# Side-chain chemistry at a nanobody interface with UPF0301 protein M9B40_02695

The site on UPF0301 protein M9B40_02695, from Pseudomonadota, posed a mixed chemical problem. Its loops placed phenylalanine, isoleucine and proline among charged residues, most of them acidic, next to a strand with accessible backbone. A binder had to cover the nonpolar surface while giving the surrounding polar groups partners or access to water.

Target sequence: MSNQNFFVNKFLYFLDKNTEDFFHDSLIYIFEHDQNGALGIIINKTIDIGEDKIFSSLNIESLKNKSQKNLLNGGPVDIDKLFIIHNSDDKESLCVKNGLNLTSSMNVVKNIASGKFKGKYKLAIGYCGWDSGQLDEEIANNSWFVIEHLPNFVFELNAEEIIPYLSKELGYDLRQILNSKDTTKH

Starting nanobody (VHH) sequence: EVQLVESGGGLVQPGGSLTLSCAASGFIFEIYIMAWYRQAPGKKRELVAGIFPDGGTKYMDSVKGRFTISRDNAKNSVYLQMNSLRAEDTAVYYCATGKTSNSRFLLDESEMDLWGQGTLVTVSS

Modelled complex:
């Protein structure tokens, strides 16, 4: 059987010098990684679409209609599909051990909109998908910097605060990793 | 109805400028990757420029520094500003978008499932 390392419950930071790449400055949390491929969600970027627009487009009455939080830009795949990242117990969710939970359940969406959802959550549109072996190849080719960190900060911080926070926690500036690599070559 | 409608093509002299527009309708424009492609006579259709939901852009090498793609989410429109036009820019220009199936091939032509009718740009003295 395969002895591949799998990167579930880890964060991937995209390593590039080309600012034109879609994944430039993206931090991705990995929910699935196995012989069939991988699935992740970008957690540090938003789309200019509020939760209220999503609830109304789904004909869901929201309690008090207070939230104007923008959705995460979860990735470029299935961009019309809504995902919920959360930390609650839920049988309809993919649950990552010691990690974050993921679902696309309309029941969970309705509970969030009505105020019945217990726990922390963020909504995302789309996801990042890799075919069998694709993520393994990209990591082997140094396309991603792998970060292991307790994930609760995902719910506590705004998307734009995440890279600075992780940089401080790790003791180095994530946005300058390629510059450090350049200086070490000298 | 879901559609893309291009406008702004025409005849222009070398060194001139044109702005192409693409009006989108029937979908939530803000979440889509938008792109301009072009096809010169006898050539394969090729990507000119793309713009992502977060505002990031990508250009083919031959147009970098001369063309600028932009989007206006309030008007559901994407634009291509073309400066310093050359004869080799002569082509039918198409606006395109789609739902991608793989994160690696975002601006691949095969991932585009909605196309406009095209607008002709002719660069001739």
């Amino acid at each position: 059987m395969s002895n591949q390392n799998f990167f579930v419950n880890k964060f991937l930071y995209f390593l590039d010098k080309n600012t034109e790449d879609f994944f430039h400055d993206s931090l991705i949390y990995i929910f699935e990684h196995d012989q069939n491929g991988a699935l992740g969600i970008i957690i540090n970027k938003t789309i200019d679409i509020g939760e209220d627009k999503i609830f109304s487009s789904l004909n869901i009455e929201s309690l008090k209609n207070k939230s104007q939080k923008n959705l995460l830009n979860g990735g470029p795949v299935d961009i019309d599909k809504l995902f919920i990242i959360h930390n609650s117990d839920d049988k309809e969710s993919l649950c990552v051990k010691n990690g974050l939970n993921l679902t696309s359940s309309m029941n969970v969406v309705k509970n969030i909109a009505s105020g019945k959802f217990k726990g922390k959550y963020k909504l995302a549109i789309g996801y990042c998908g890799w075919d069998s072996g694709q993520l393994d190849e990209e990591i082997a080719n140094n396309s991603w910097f792998v970060i292991e960190h307790l994930p609760n900060f995902v719910f506590e911080l705004n998307a734009e605060e995440i890279i600075p926070y992780l940089s401080k926690e790790l003791g180095y500036d994530l946005r300058q990793i390629l510059n450090s690599k350049d200086t070490t070559k000298h | 109805e879901v559609q893309l409608v291009e406008s702004g093509g025409g005849l222009v002299q070398p060194g001139g400028s044109l702005t192409l527009s693409c009006a989108a309708s029937g979908f939530i424009f803000e979440i889509y990757i938008m792109a301009w492609y072009r096809q010169a006579p006898g050539k394969k259709r090729e990507l000119v420029a793309g713009i992502f939901p977060d505002g990031g852009t990508k250009y083919m090498d031959s147009v970098k520094g001369r063309f600028t793609i932009s989007r206006d989410n309030a008007k559901n429109s994407v634009y291509l500003q073309m400066n310093s036009l050359r004869a080799e820019d002569t082509a039918v220009y198409y606006c395109a978008t789609g739902k991608t199936s793989n994160s690696r091939f975002l601006l691949d032509e095969s991932e585009m499932d909605l196309w406009g009718q095209g607008t002709l740009v002719t660069v001739s003295s």

All structures and binding outcomes were computed, and none was checked by experiment. Residues are numbered sequentially along each chain, not by an antibody scheme. Each variant was made from the best design up to that point, called the baseline, and compared with it.

In the starting model, the binder's CDR1 lay against target Ile47, Ile49 and Ile79, and CDR2 met target Glu20, Phe22 and Lys45. CDR3 covered target Phe22, Phe23 and Pro76 and made polar contacts with target Asp80, Gly129, Asp131, Gln134 and Glu138.

## CDR3 and CDR1 around the target's Pro76 loop

Against the target, the S101L form was predicted to perform worse than the baseline. Binder Ser101 in CDR3 had only grazed target Val77, and the leucine variant could not be placed reliably. Light contact need not mean spare room, and a larger nonpolar side chain may have fitted poorly beside this partly acidic loop.

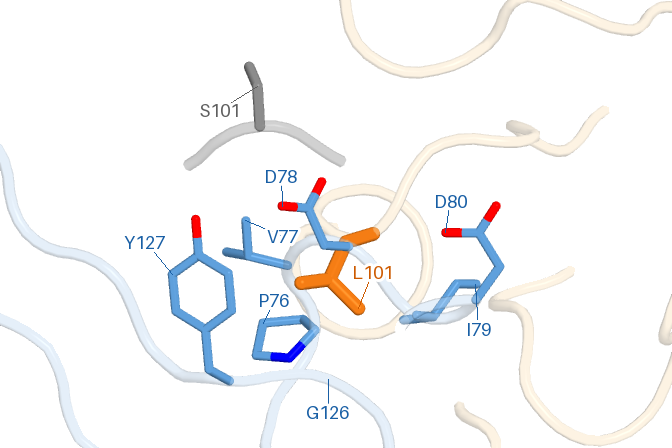
S101L is overlaid on the earlier pose near target Val77, Asp78 and Ile79, with the old side chain gray, the new one orange and target residues blue. Here and below, any dashes link polar atoms that lie close in one sampled model; only those that persist from model to model count as bonds in the text.

In the computational screen, I31Y was predicted to weaken binding. Binder Ile31 in CDR1 had rested against target Ile47 and Ile79, an entirely aliphatic contact. No dependable arrangement emerged for tyrosine, whose long, flat ring and hydroxyl probably matched this patch less well. Isoleucine was retained.

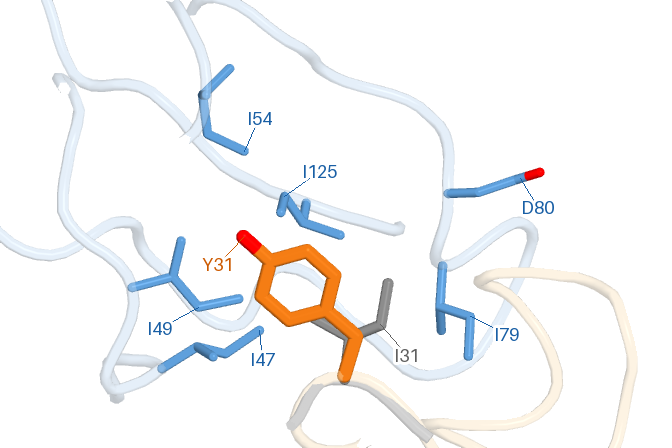
I31Y is overlaid on the earlier pose beside target Ile47, Ile49, Ile79 and Ile125.

The binder carrying T100K and S103L underperformed the baseline in predicted binding. In CDR3, Thr100 had lightly brushed target Pro76, Val77 and Asp78, while Ser103 had contacted target Phe23 and hydrogen-bonded to the backbone of target Gly129. The variant's geometry was uncertain. A leucine side chain cannot form that bond, which offered one explanation, but the two edits were not separated.

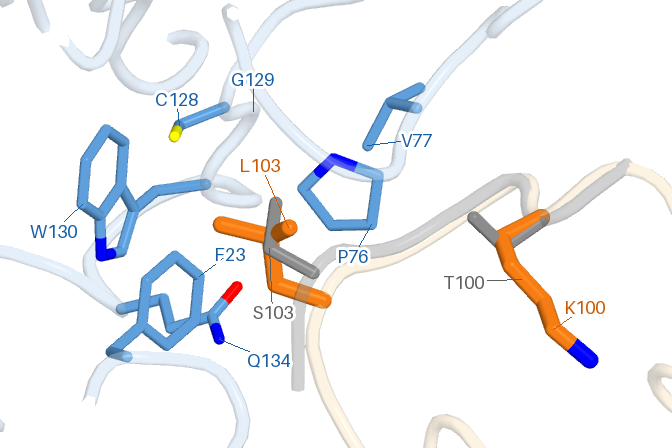
T100K and S103L are shown with target Phe23, Pro76, Val77 and Gly129.

## CDR2 and the target's Glu20 loop

The predicted effect of F52Y was to improve binding. Binder Phe52 in CDR2 had leaned on target Phe22. Tyrosine kept that contact, added one with target Asp21 and hydrogen-bonded to the backbone of target Glu20. The backbone of binder Tyr59 also gained a hydrogen bond to target Glu20. The hydroxyl apparently supplied a polar anchor without sacrificing aromatic packing, and this variant became the baseline.

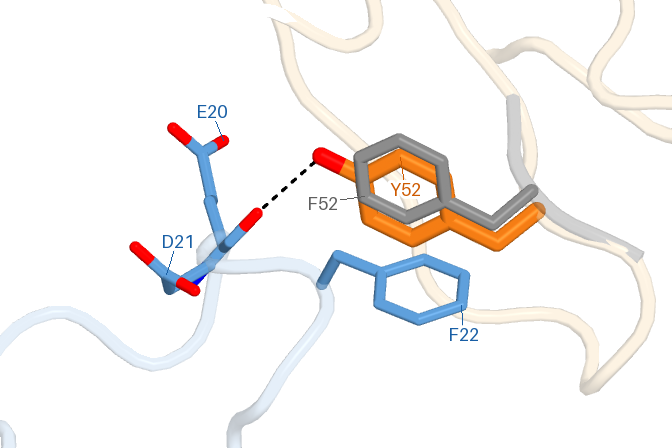
F52Y is shown with target Glu20, Asp21 and Phe22.

## Salt bridges from CDR1 and CDR3

E30N left predicted affinity for the target lower. Binder Glu30 in CDR1 had lain against target Ile49 and formed a salt bridge with Lys53 on a target helix. The asparagine variant had no well-defined placement. Being shorter and neutral, asparagine could not preserve the charge pair, so polarity alone seemed insufficient here.

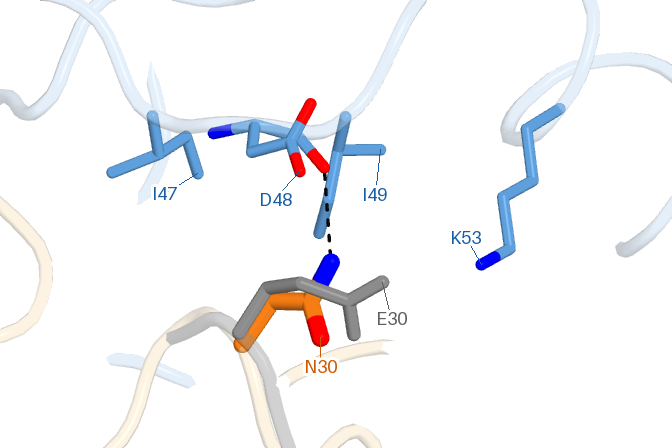
E30N is shown with target Ile47, Asp48, Ile49 and Lys53.

Relative to the baseline, K99Y with R104P lowered computed affinity sharply. Binder Lys99 had formed a salt bridge with target Asp80, and binder Arg104 had paired with target Glu138 while touching target Gln134. The new contacts could not be established. Removing two positive charges opposite acidic residues was a plausible cause, and proline may also have distorted CDR3, but each edit's share was unknown.

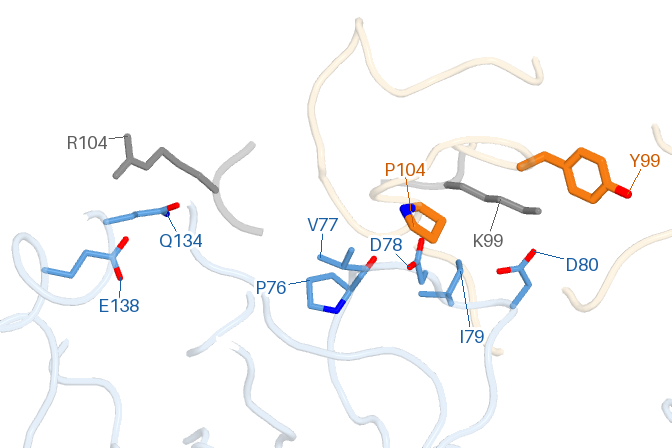
K99Y and R104P are overlaid on the earlier pose near target Asp80, Gln134 and Glu138.

The E30F form was predicted to perform far worse than the baseline and yielded no trustworthy complex. Phenylalanine might in principle cover target Ile49, as binder Glu30 had, but it cannot form a salt bridge with target Lys53. Together with the asparagine result, this suggested that the charge mattered and that aromatic bulk carried a further cost.

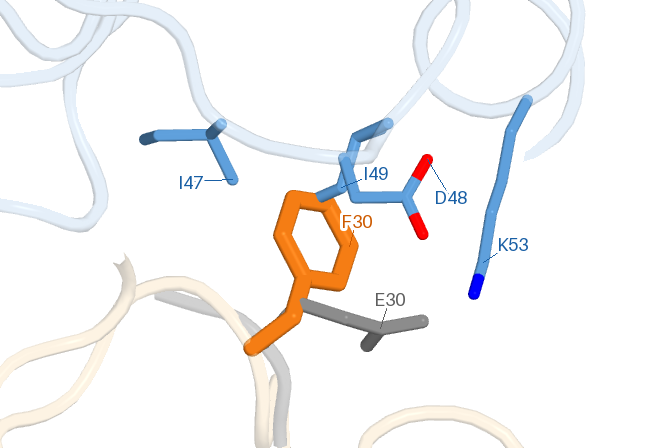
E30F is overlaid on the earlier pose beside target Ile49 and Lys53.

## Nonpolar contacts of CDR1 and CDR3

In the screen, I31L with L106K was predicted to weaken binding greatly. In the baseline, binder Ile31 touched target Ile47, Ile79 and Ile125, and binder Leu106 covered target Phe22 and Pro76. The variant's position was unresolved. One edit changed the branching of a packed side chain and the other brought charge to a nonpolar patch, so either could have contributed.

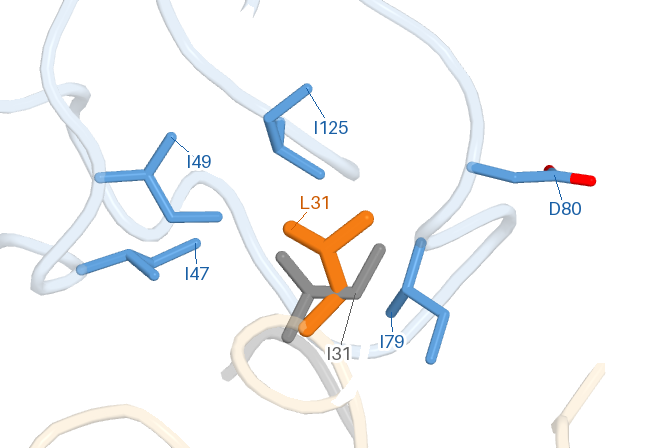
I31L is shown with target Ile47, Ile49, Ile79 and Ile125.

The binder carrying I33Y and S103L fell below the baseline in modelled binding. Binder Ile33 in CDR1 had sat against target Phe22, and binder Ser103 had contacted target Phe23 and bonded to the Gly129 backbone. No reliable structure showed what replaced these contacts. This second loss involving S103L cast suspicion on leucine, although crowding by the tyrosine was also possible.

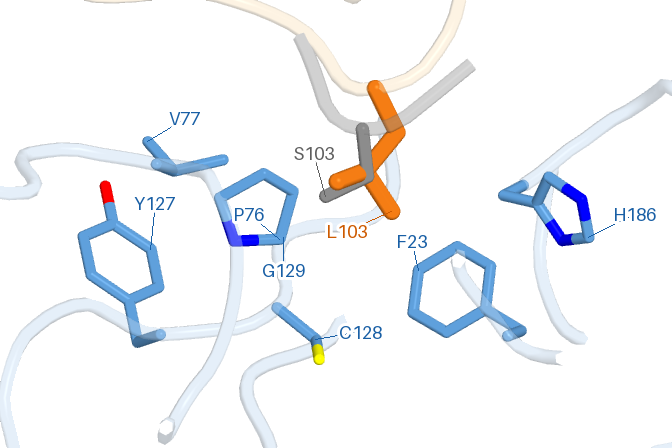
S103L is shown with target Phe23, Pro76, Cys128 and Gly129.

The computed effect of T100K with L106V was to improve binding. Binder Lys100 touched target Pro76, as threonine had, and the smaller Val106 kept leucine's contacts with target Phe22 and Pro76. Elsewhere, binder Ser103 gained contact with target Pro76, while binder Arg104 gained a salt bridge to target Asp21 and lost contact with target Gln134. Because the edited residues kept their partners, the benefit may have come from a resettling of CDR3. Neither edit could be credited alone, and both were carried forward.

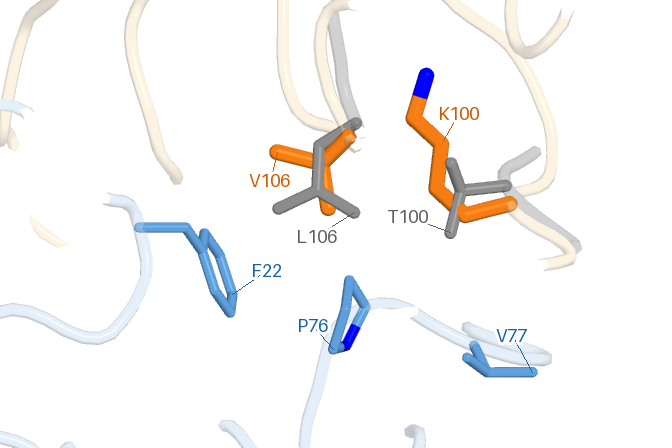
T100K and L106V are shown with target Phe22, Pro76 and Val77.

## Polar contacts with target Lys53, Glu20 and Gly129

E30W with Y59N left expected affinity far lower. Binder Glu30 had engaged target Ile49 and Lys53, and binder Tyr59 in CDR2 had bonded through its backbone to target Glu20. The variant could not be positioned with confidence. Asparagine could in principle keep a backbone bond, whereas tryptophan removed the charge as the earlier Glu30 replacements had. That made E30W the likelier cause without clearing Y59N.

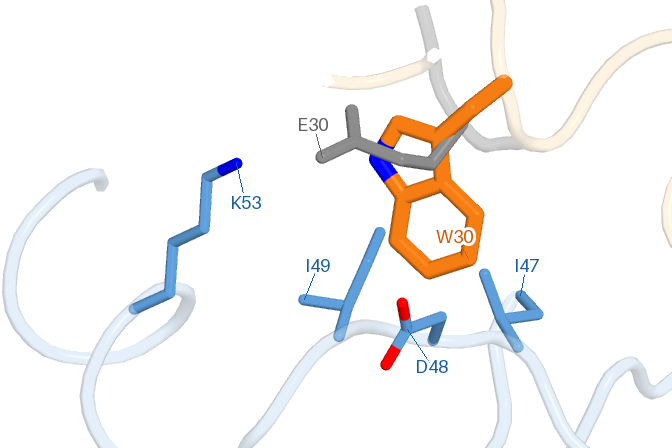
E30W is overlaid on the earlier pose near target Ile47, Ile49 and Lys53.

Compared with the baseline, Y59F with S103N raised predicted affinity. Binder Phe59 kept the backbone bond to target Glu20, which needed no hydroxyl. Binder Asn103 retained serine's contacts with target Phe23 and Cys128 and its hydrogen bond to the Gly129 backbone. It no longer touched target Pro76, but it pressed against target Gly129 and added a bond between the two backbones.

Binder Arg104 also regained contact with target Gln134 and exchanged its salt bridge with target Asp21 for one with Glu137. Closer pairing with the target strand was a plausible source of the gain, although the edits were not tested apart. Both entered the baseline.

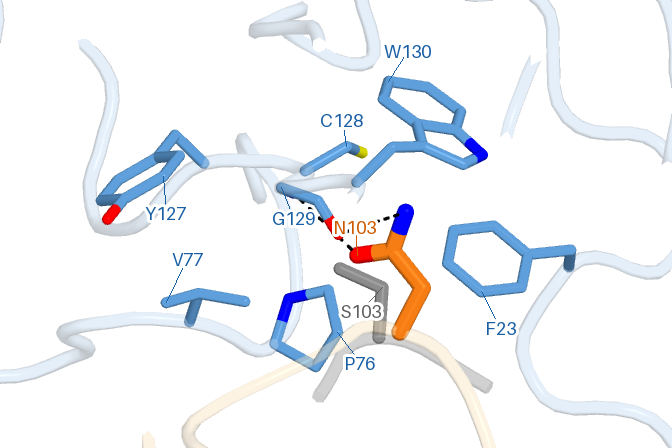
S103N is shown with target Phe23, Tyr127, Cys128 and Gly129.

## CDR3 and CDR1 at the target's loops and strand

The form with I33Y and S101D was predicted to perform far worse than the baseline. Binder Ile33 had contacted target Phe22, and binder Ser101 had just reached target Val77. The variant's binding geometry remained undetermined. Tyrosine may have crowded the phenylalanine, and aspartate may have been repelled by target Asp78 and Asp80 in the neighboring loop.

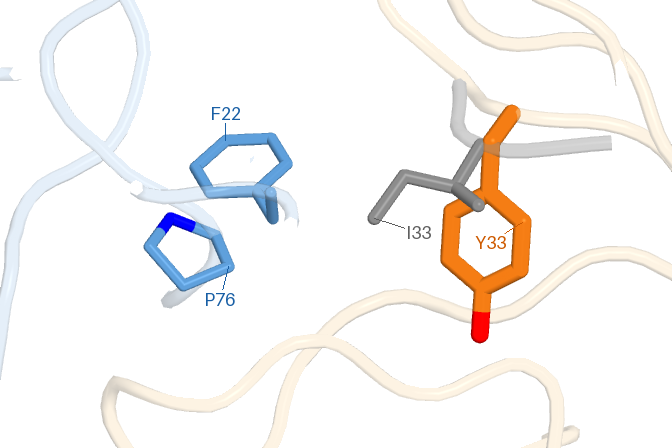
I33Y is shown with target Phe22 and Pro76.

In the screen, K99H with N102G was predicted to weaken binding severely. Binder Lys99 had paired with target Asp80, and binder Asn102 had hydrogen-bonded to target Asp131 and Gln134. No credible placement was found for the variant. Histidine is shorter than lysine and mostly neutral, and glycine has no side-chain amide, so two polar anchors were probably compromised at once.

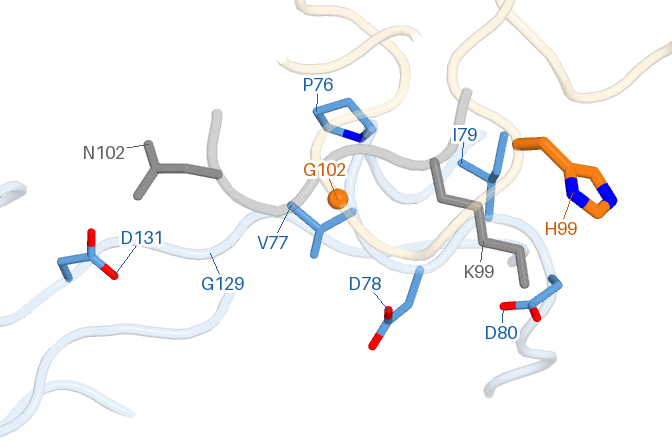
K99H and N102G are overlaid on the earlier pose near target Asp80, Gly129 and Asp131.

The binder carrying N103V fell far short of the baseline in predicted binding. Binder Asn103 had fitted against target Phe23, Cys128 and Gly129, with two hydrogen bonds to the glycine. Although the valine variant's contacts were uncertain, this single edit isolated the position. Valine lacks a polar side chain, and its branching close to the backbone may have hindered the approach to the strand.

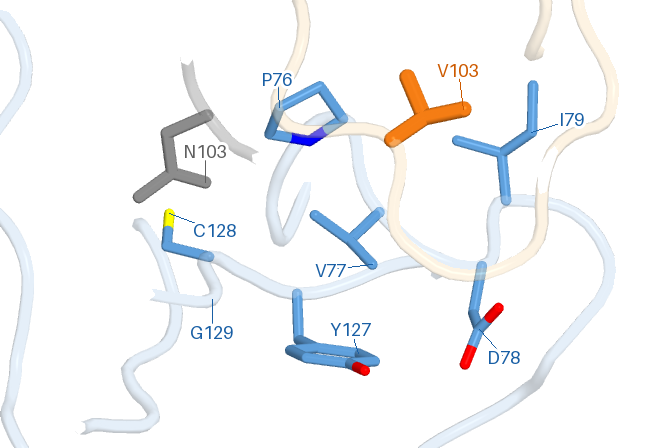
N103V is overlaid on the earlier pose beside target Tyr127, Cys128 and Gly129.

The modelled effect of I33L with N103F was to reduce binding greatly, and no firm structure emerged. Leucine reshaped the binder side chain that had met target Phe22, while phenylalanine put a large ring where binder Asn103 had bonded to target Gly129. The loss agreed with every other variant bearing a nonpolar residue at position 103, although I33L may have added to it.

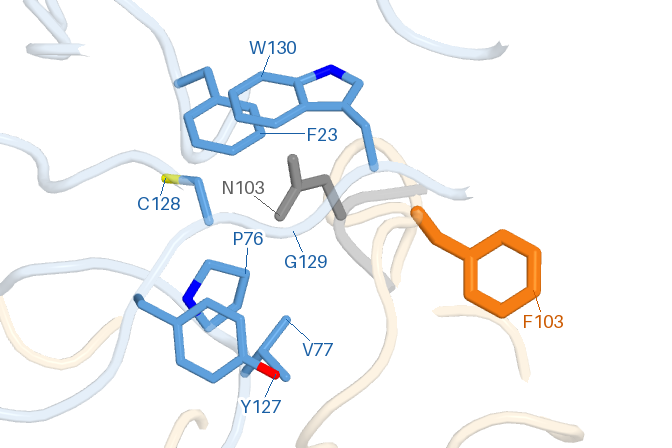
N103F is shown with target Phe23, Cys128, Gly129 and Trp130.

K100T left predicted affinity higher, and the restored threonine was kept. Both residues touched target Pro76, so the local contact did not explain the gain. Binder Arg104, however, gave up salt bridges with target Glu137 and Glu138 for one with Asp131 and a hydrogen bond to Gln134. The result hinted that L106V had driven the earlier paired gain, although the surrounding sequence had since changed.

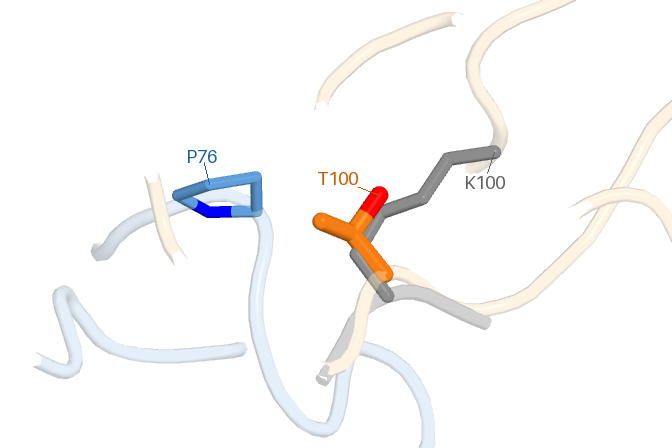
K100T is shown with target Pro76.

## The whole interface

The best design carried F52Y, Y59F, S103N and L106V. It ranked far above the start in predicted binding, and its interface was modelled with confidence.

Final sequence: EVQLVESGGGLVQPGGSLTLSCAASGFIFEIYIMAWYRQAPGKKRELVAGIYPDGGTKFMDSVKGRFTISRDNAKNSVYLQMNSLRAEDTAVYYCATGKTSNNRFVLDESEMDLWGQGTLVTVSS

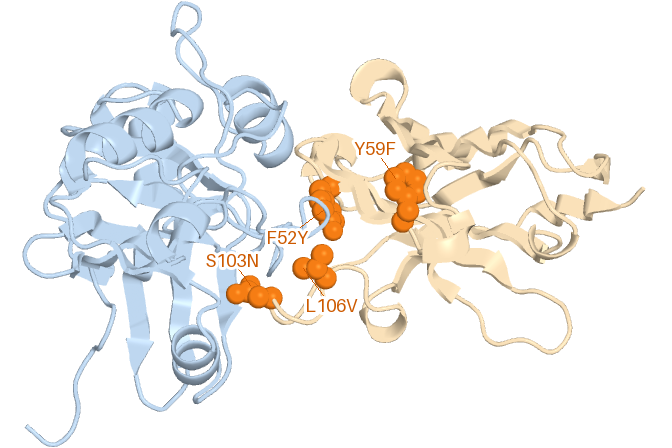
The final complex is shown with the target pale blue, the binder pale orange and the side chains that differ from the start as orange spheres.

The predictions favored compact aliphatic side chains over the target's nonpolar patches: binder Ile31 against target Ile47 and Ile125, Ile33 against target Phe22, and Val106 against target Phe22 and Pro76. At binder position 52, they favored tyrosine, which combined aromatic packing with hydrogen bonds to the target backbone. At position 103, they favored a small polar residue able to bond to target Gly129, with asparagine in the best design. Threonine was preferred to lysine at position 100, while position 59 bonded through its backbone with either tyrosine or phenylalanine.

Around these contacts, the favored designs kept complementary polar partners: binder Glu30 for target Lys53, Lys99 for target Asp80, and Asn102 and Arg104 for the region of target Asp131 and Gln134. Salt bridges from binder Asp54 to target Lys45 and from binder Lys64 to target Glu20 were present but untested.

Single edits argued most directly against removing the charge at binder position 30, enlarging Ile31 or Ser101, and making position 103 nonpolar. Paired edits argued less directly against replacing binder Ile33, putting charge at positions 101 or 106, and stripping CDR3 of its polar anchors.